A tyrosine flanked by two glycines stands in a loop at this site on the target, a bacterial SDR family oxidoreductase. The binder is a 65-residue helical miniprotein. Every structure and change in binding here comes from computation, not measurement.

Target sequence: MSADQFYKTYLVSGASRGIGRAISERLLAADCRVVGIGRHFDATLGEHPGFDPVALDLSQLDELPDQFKLLRKRFPVIDGVICVAGYGRFGSLEQFSHQQIRALIDLNLTSQILLAAAFLPALKRQGHGNLLFIGSEAALSGGRNGAVYCASKFALRGFAQSLREECSASGVRVGIVNPGMVATDFFQALEFRPGSSSEQHLTPQDVADAVWLMLNARQGAVVDEINLSPQKRVIEFGRPDSGPADEERGPRKRN

Starting binder: MTREERKAEARREYERSESQLARVEDSYRRYEAAGTLNEDQRQFHAMAITYLQILMAELEEEMAQ

Predicted complex (target, then binder):
Amino acid sequence: MSADQFYKTYLVSGASRGIGRAISERLLAADCRVVGIGRHFDATLGEHPGFDPVALDLSQLDELPDQFKLLRKRFPVIDGVICVAGYGRFGSLEQFSHQQIRALIDLNLTSQILLAAAFLPALKRQGHGNLLFIGSEAALSGGRNGAVYCASKFALRGFAQSLREECSASGVRVGIVNPGMVATDFFQALEFRPGSSSEQHLTPQDVADAVWLMLNARQGAVVDEINLSPQKRVIEFGRPDSGPADEERGPRKRN
Amino acid sequence: MTREERKAEARREYERSESQLARVEDSYRRYEAAGTLNEDQRQFHAMAITYLQILMAELEEEMAQ
């Protein structure tokens, strides 16, 4: 495949669904090549001519250095890396096993550090490029029962800040997006959902647009951090009957 | 709206959010115990818990004005 057909080439982790998929789709729509890391890809994305699917489990830390070395050989020119992987786990600290603690840190933090470390030398040799992370509002404020999860997100934010300083002289831009609650298909099996009107939730596209803004800033400017939240903070519970018009929303929202 | 009316509204919203947080946390515990959460659903629970805790902290500040 000829790289001359694409505006830029980006590596996106967590690319198969959710926020990572939305970022991949946004980049493809802008005529970028996307190398997408994920476990499984459907045909719509996986067969897109600008998309290169890479089946890889980011939780398997011991395998990652060798797998990333193969990726660097296969894709020697990458204009940026966008790191998306992660999951949450909540509970009082004494209820966590040591395996649960390690697994959360391994995926949310260590895997992203390894991904960044694998590609940063090439970005620095180019003298330009982007290294972006998707954090969370949990990177900004610690909450009850979230000690390990919040620690992983705070650490990711701190890691991005330190790399930003290291990369100033090299021309590599480093940033992080910290979204609030994003409406994804994952809530369909759950007892709650984001608020149903467009002002009451973020979309994966909102996060993708923030990433696009960071990637397309003038080369002399770096967007260090974007914090996104919905205009109105609404979570809905119960049945999805005629709509979310119950009193819990408050009178002002109805008018 | 007067300052007293704003504080009363913030208190009602805080109490609603506190109840919602308890429900999300209970949902998480039940599904976790049953072993029925995939990693994406875990992330969605985490986003909801974080969101409600931040909202409650903001409402506490408003009630303290």

Each mutant is made from, and compared with, the reference, the best binder so far.

## R23Y and Q43D

Could R23Y with Q43D tighten the binder's hold? No, the predicted hold is looser, with no reliable docking. In the reference, Arg23 (first helix) rests on target Phe237, while Gln43 (second helix) hydrogen-bonds to target Tyr149 and the Tyr87 and Gly88 backbone. Aspartate may be too short for those bonds, though either mutation could be responsible.

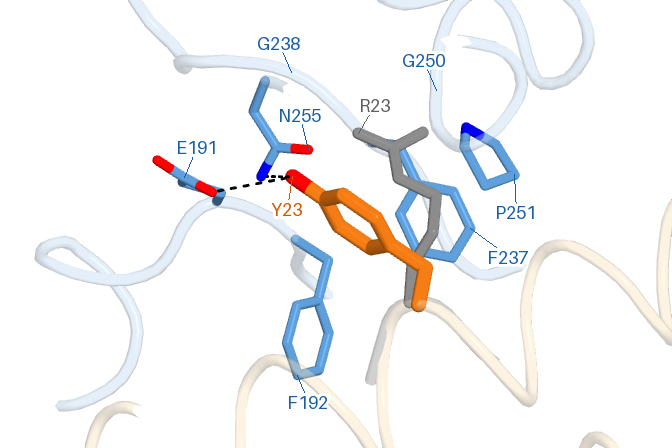
R23Y, old side chain gray and new orange, near target Phe192 and Phe237 in blue. Each close-up shows one of several predicted models, with close polar atoms joined by dashes; the description keeps to bonds found in a majority of the models.

## H45W and T50K

Can the H45W/T50K mutant out-bind the reference? No, it is predicted to fall short, and its placement is uncertain. On the second helix, His45 normally lies against target Leu190 and Phe192, and Thr50 against Glu137 and Ala138. Larger side chains may crowd these spots.

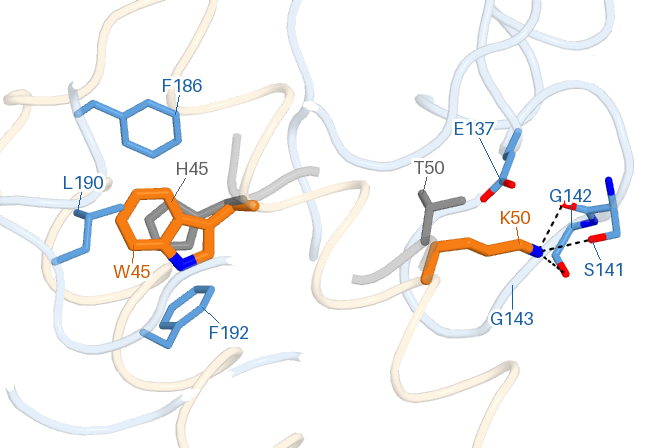
H45W and T50K with target Glu137, Leu190 and Phe192.

## R16P

Does R16P make binding more or less avid? It is predicted to be about equally avid. First-helix Arg16 only grazes target Glu248, and proline makes no lasting contact. Binder Gln20 loses a backbone hydrogen bond and Tyr51 gains packing on target Val234, but the reference stays.

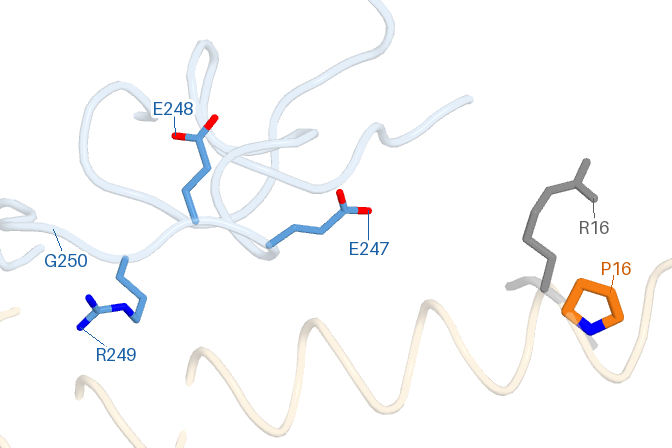
R16P near target Glu248 and Arg249.

## D40M and Q53I

Do D40M and Q53I push affinity up or down? Down, by prediction, with no trustworthy bound arrangement. On the second helix, Asp40 forms a salt bridge with target Arg17, and Gln53 hydrogen-bonds to the target's Arg144 backbone. Neither nonpolar replacement can supply such bonds.

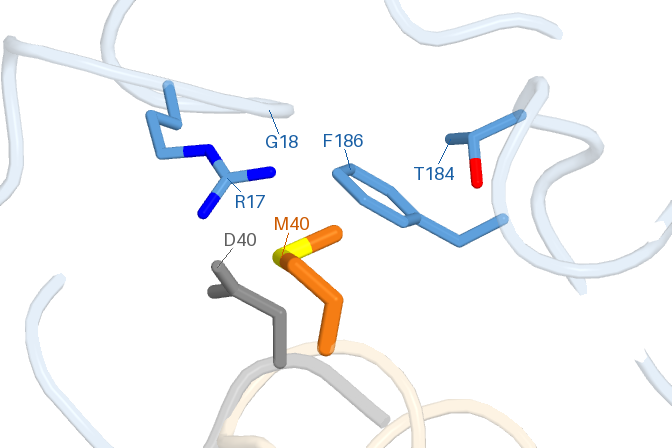
D40M with target Arg17 and Phe186.

## Q43E

Would Q43E change how the binder binds? Yes, it is predicted to bind more strongly. Glutamate keeps glutamine's length and its hydrogen bonds to target Gly88 and Tyr149, giving up the one to Tyr87 but adding packing on Tyr149. Its negative charge may suit nearby target Lys153. This mutant becomes the reference.

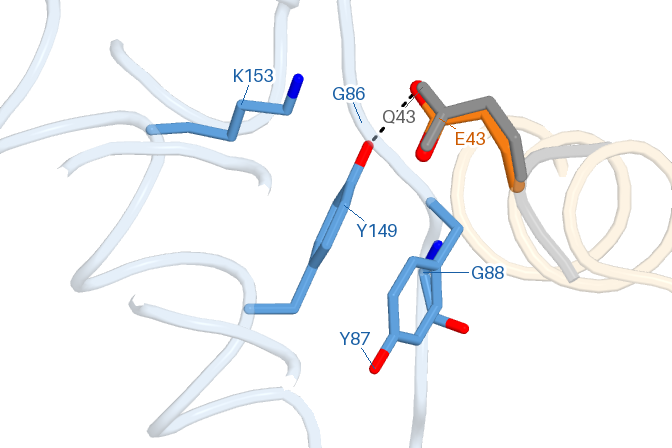
Q43E with target Tyr87, Gly88, Tyr149 and Lys153.

## Q20D and Y31R

Could Q20D with Y31R, both on the first helix, give a tighter hold? Yes, the computed hold is tighter. Like tyrosine, Arg31 lies against target Leu190, but it adds a salt bridge to Glu191 and a hydrogen bond to the Ala189 backbone. Asp20 still touches target Phe237, without glutamine's bond to Ile235. The new charge pair is a plausible, unisolated cause. Both mutations carry forward.

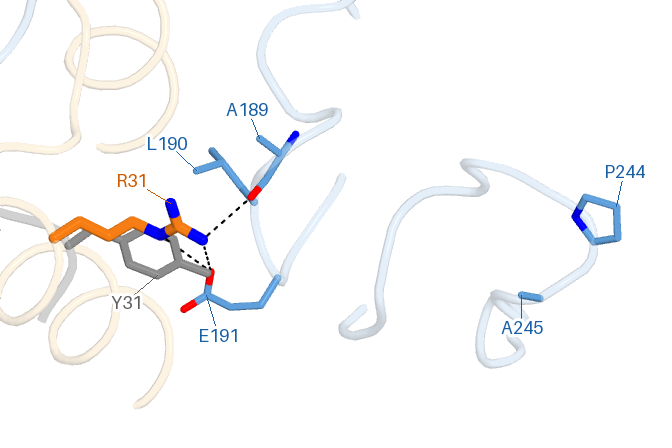
Y31R with target Ala189, Leu190 and Glu191.

## E43Q

Can the E43Q reversal out-bind the reference? No, it falls short in the prediction. In this reference, Glu43 pairs with target Lys153 and hydrogen-bonds to Gly88 and Tyr149, whereas glutamine keeps only the packing on Tyr87. Since the two are nearly identical in shape, charge probably matters here.

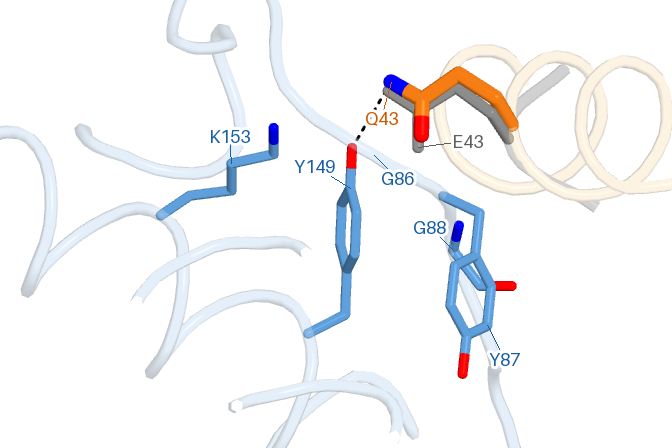
E43Q with target Gly88, Tyr149 and Lys153.

## E13N and D40M

Is the E13N/D40M mutant more or less avid? Less avid, as modelled. Position 13, on the first helix, has no stable target contact either way. Met40 still touches target Phe186 but loses aspartate's salt bridge to Arg17, the likelier explanation.

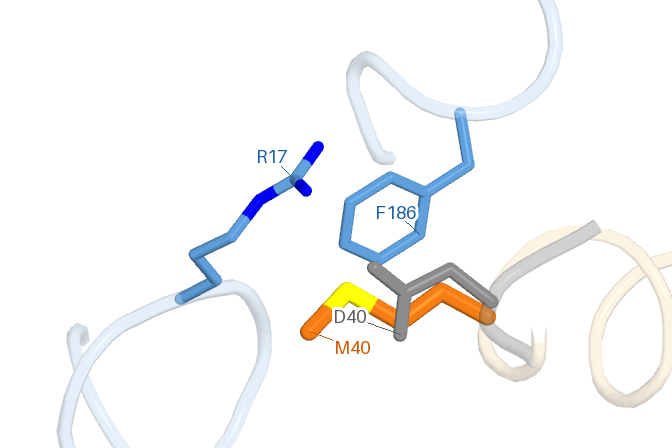
D40M beside target Arg17 and Phe186.

## M47Q and Y51H

Which way do M47Q and Y51H move affinity? Up, the prediction says. Both second-helix positions still touch target Met181, and Gln47 adds a hydrogen bond to the Val182 backbone. The smaller His51 keeps tyrosine's bond to target Val234 but loses contact with Pro230 and Gln200. Satisfying a backbone polar group may help, although the credit is shared. Both join the reference.

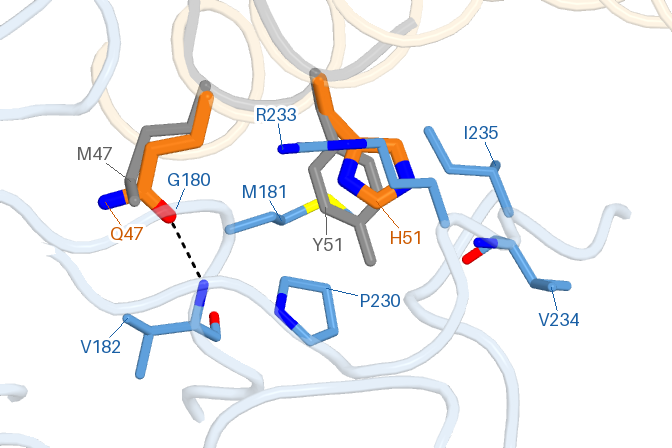
M47Q and Y51H with target Met181, Val182 and Val234.

## R23Q and R31K

Would R23Q with R31K bind any differently? No, essentially no differently in the model. Gln23 still rests on target Phe237 and removes a positive charge near Arg254. Lys31 keeps target Leu190 but loses the bonds to Ala189 and Glu191. Relieved repulsion might offset those losses. Neither mutation is kept.

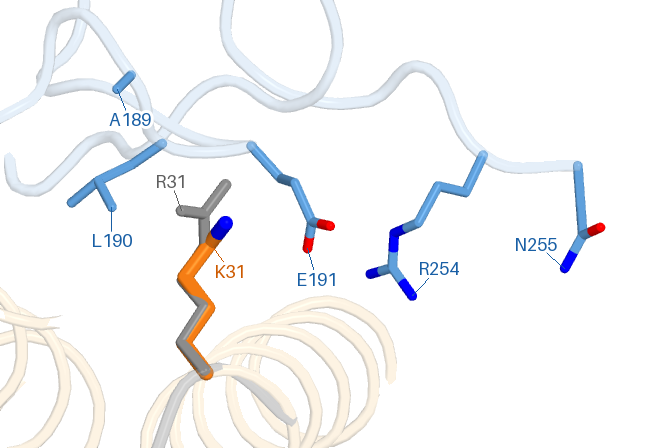
R31K with target Ala189, Leu190 and Glu191.

## R31H and I54G

Could R31H with I54G strengthen the hold? No, a looser hold is expected. His31 offers target Glu191 a hydrogen bond in place of a salt bridge, and loses Ala189. Second-helix Gly54 gives up nearly all of isoleucine's packing on target Glu137 and Arg233, and glycine also tends to destabilize helices. Either mutation could contribute.

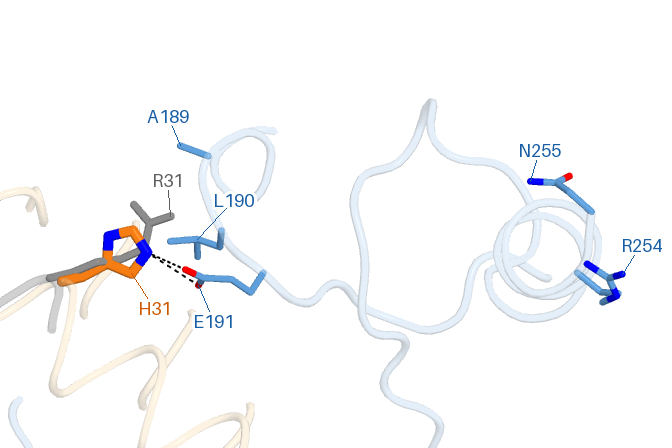
R31H with target Leu190 and Glu191.

## E43W and A48F

Can the E43W/A48F mutant out-bind the reference? No, it is predicted to fall far short. Trp43 trades the hydrogen bonds to target Gly88 and Tyr149 for packing on Ile19, Thr184 and Phe186. Second-helix Ala48 touches only target Phe192, while phenylalanine also reaches Met181, Pro194 and Ile235. Binder Phe44 and His51 lose contacts, suggesting that the added bulk disturbs the fit.

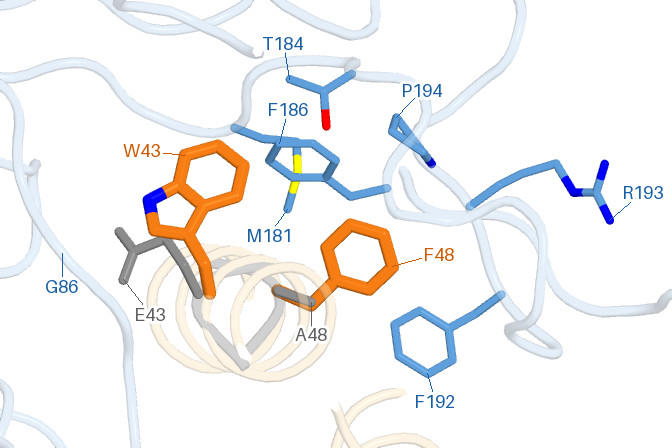
E43W and A48F with target Met181, Phe186 and Phe192.

## Y28V and D40V

Do Y28V and D40V make binding more or less avid? Less avid, by computation. First-helix Tyr28 lies against target Phe90 and hydrogen-bonds to its backbone, and the short valine does neither. Val40 keeps target Phe186 but cannot pair with Arg17. Both losses may count.

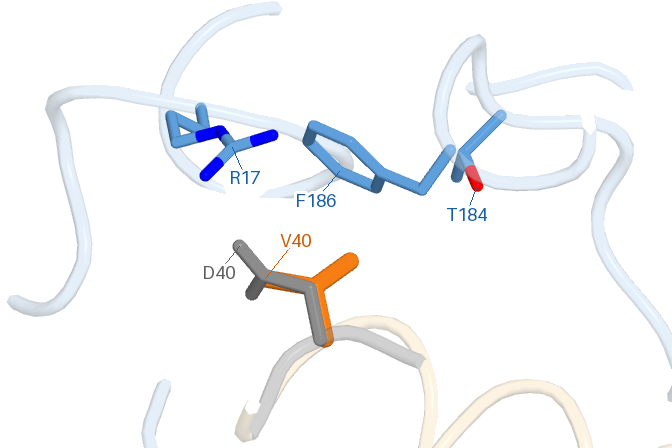
D40V with target Arg17 and Phe186.

## E39R and F44A

Do E39R and F44A, on the second helix, raise or lower affinity? They are predicted to raise it. Glu39 touches only target Tyr87, whereas arginine adds a salt bridge to Asp57, a hydrogen bond to Ser59 and packing on Leu107, despite approaching the target's own Arg39. Ala44 sheds most of phenylalanine's contacts, touching just target Phe186 and Phe187. The new polar bonds may outweigh that loss, or the smaller residue may ease the fit. Both carry forward.

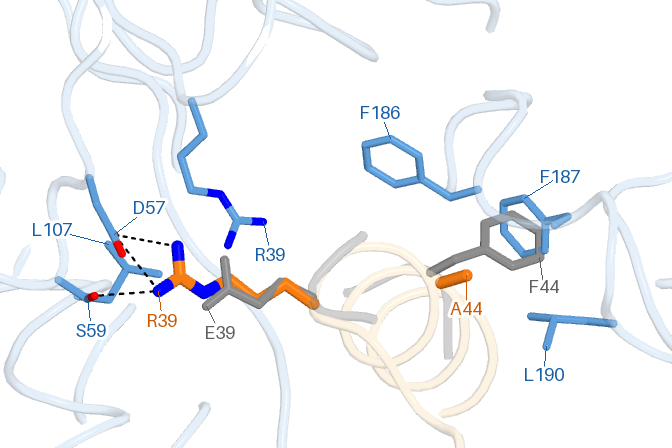
E39R and F44A with target Asp57, Ser59, Phe186 and Phe187.

## S19R

Would S19R alter binding? No, the prediction is essentially unchanged. Neither serine nor arginine at this first-helix position stays in contact with the target, so the reference stands.

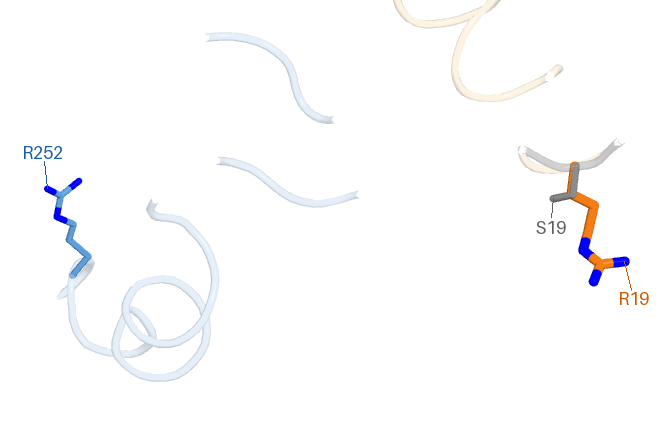
S19R near target Arg252.

## What the target wants

The best design carries Q20D, Y31R, E39R, Q43E, F44A, M47Q and Y51H. Its predicted binding is far better than the starting binder's, with a confidently modelled interface.

Final binder: MTREERKAEARREYERSESDLARVEDSYRRREAAGTLNRDQREAHAQAITHLQILMAELEEEMAQ

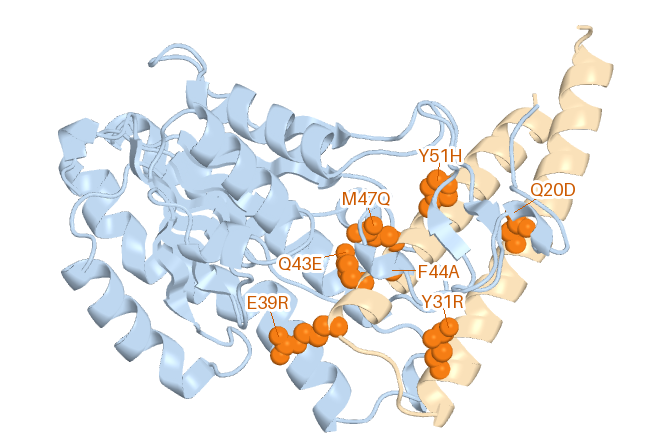
The final complex, target pale blue and binder pale orange, with changed side chains as orange spheres.

The predictions favor well-placed charged and polar side chains, chiefly on the binder's second helix. Glutamate at 43, facing target Tyr87 and Tyr149, has the clearest support. Paired mutations suggest aspartate at 40 for target Arg17, arginine at 39 for Asp57, glutamine at 47 for the Val182 backbone, and arginine at 31 for Glu191, although lysine there ties when combined with R23Q.

For packing, the favored design keeps Tyr28 on target Phe90, His51 and Ile54 against Arg233, and small alanines at 44 and 48 against the target's phenylalanines. Binder positions 16 and 19 appear to matter little. With the caution that these changes come in pairs, the predictions discourage nonpolar residues at 40, aspartate or tryptophan at 43, extra bulk at 45, 48 and 50, and trimming 28 or 54.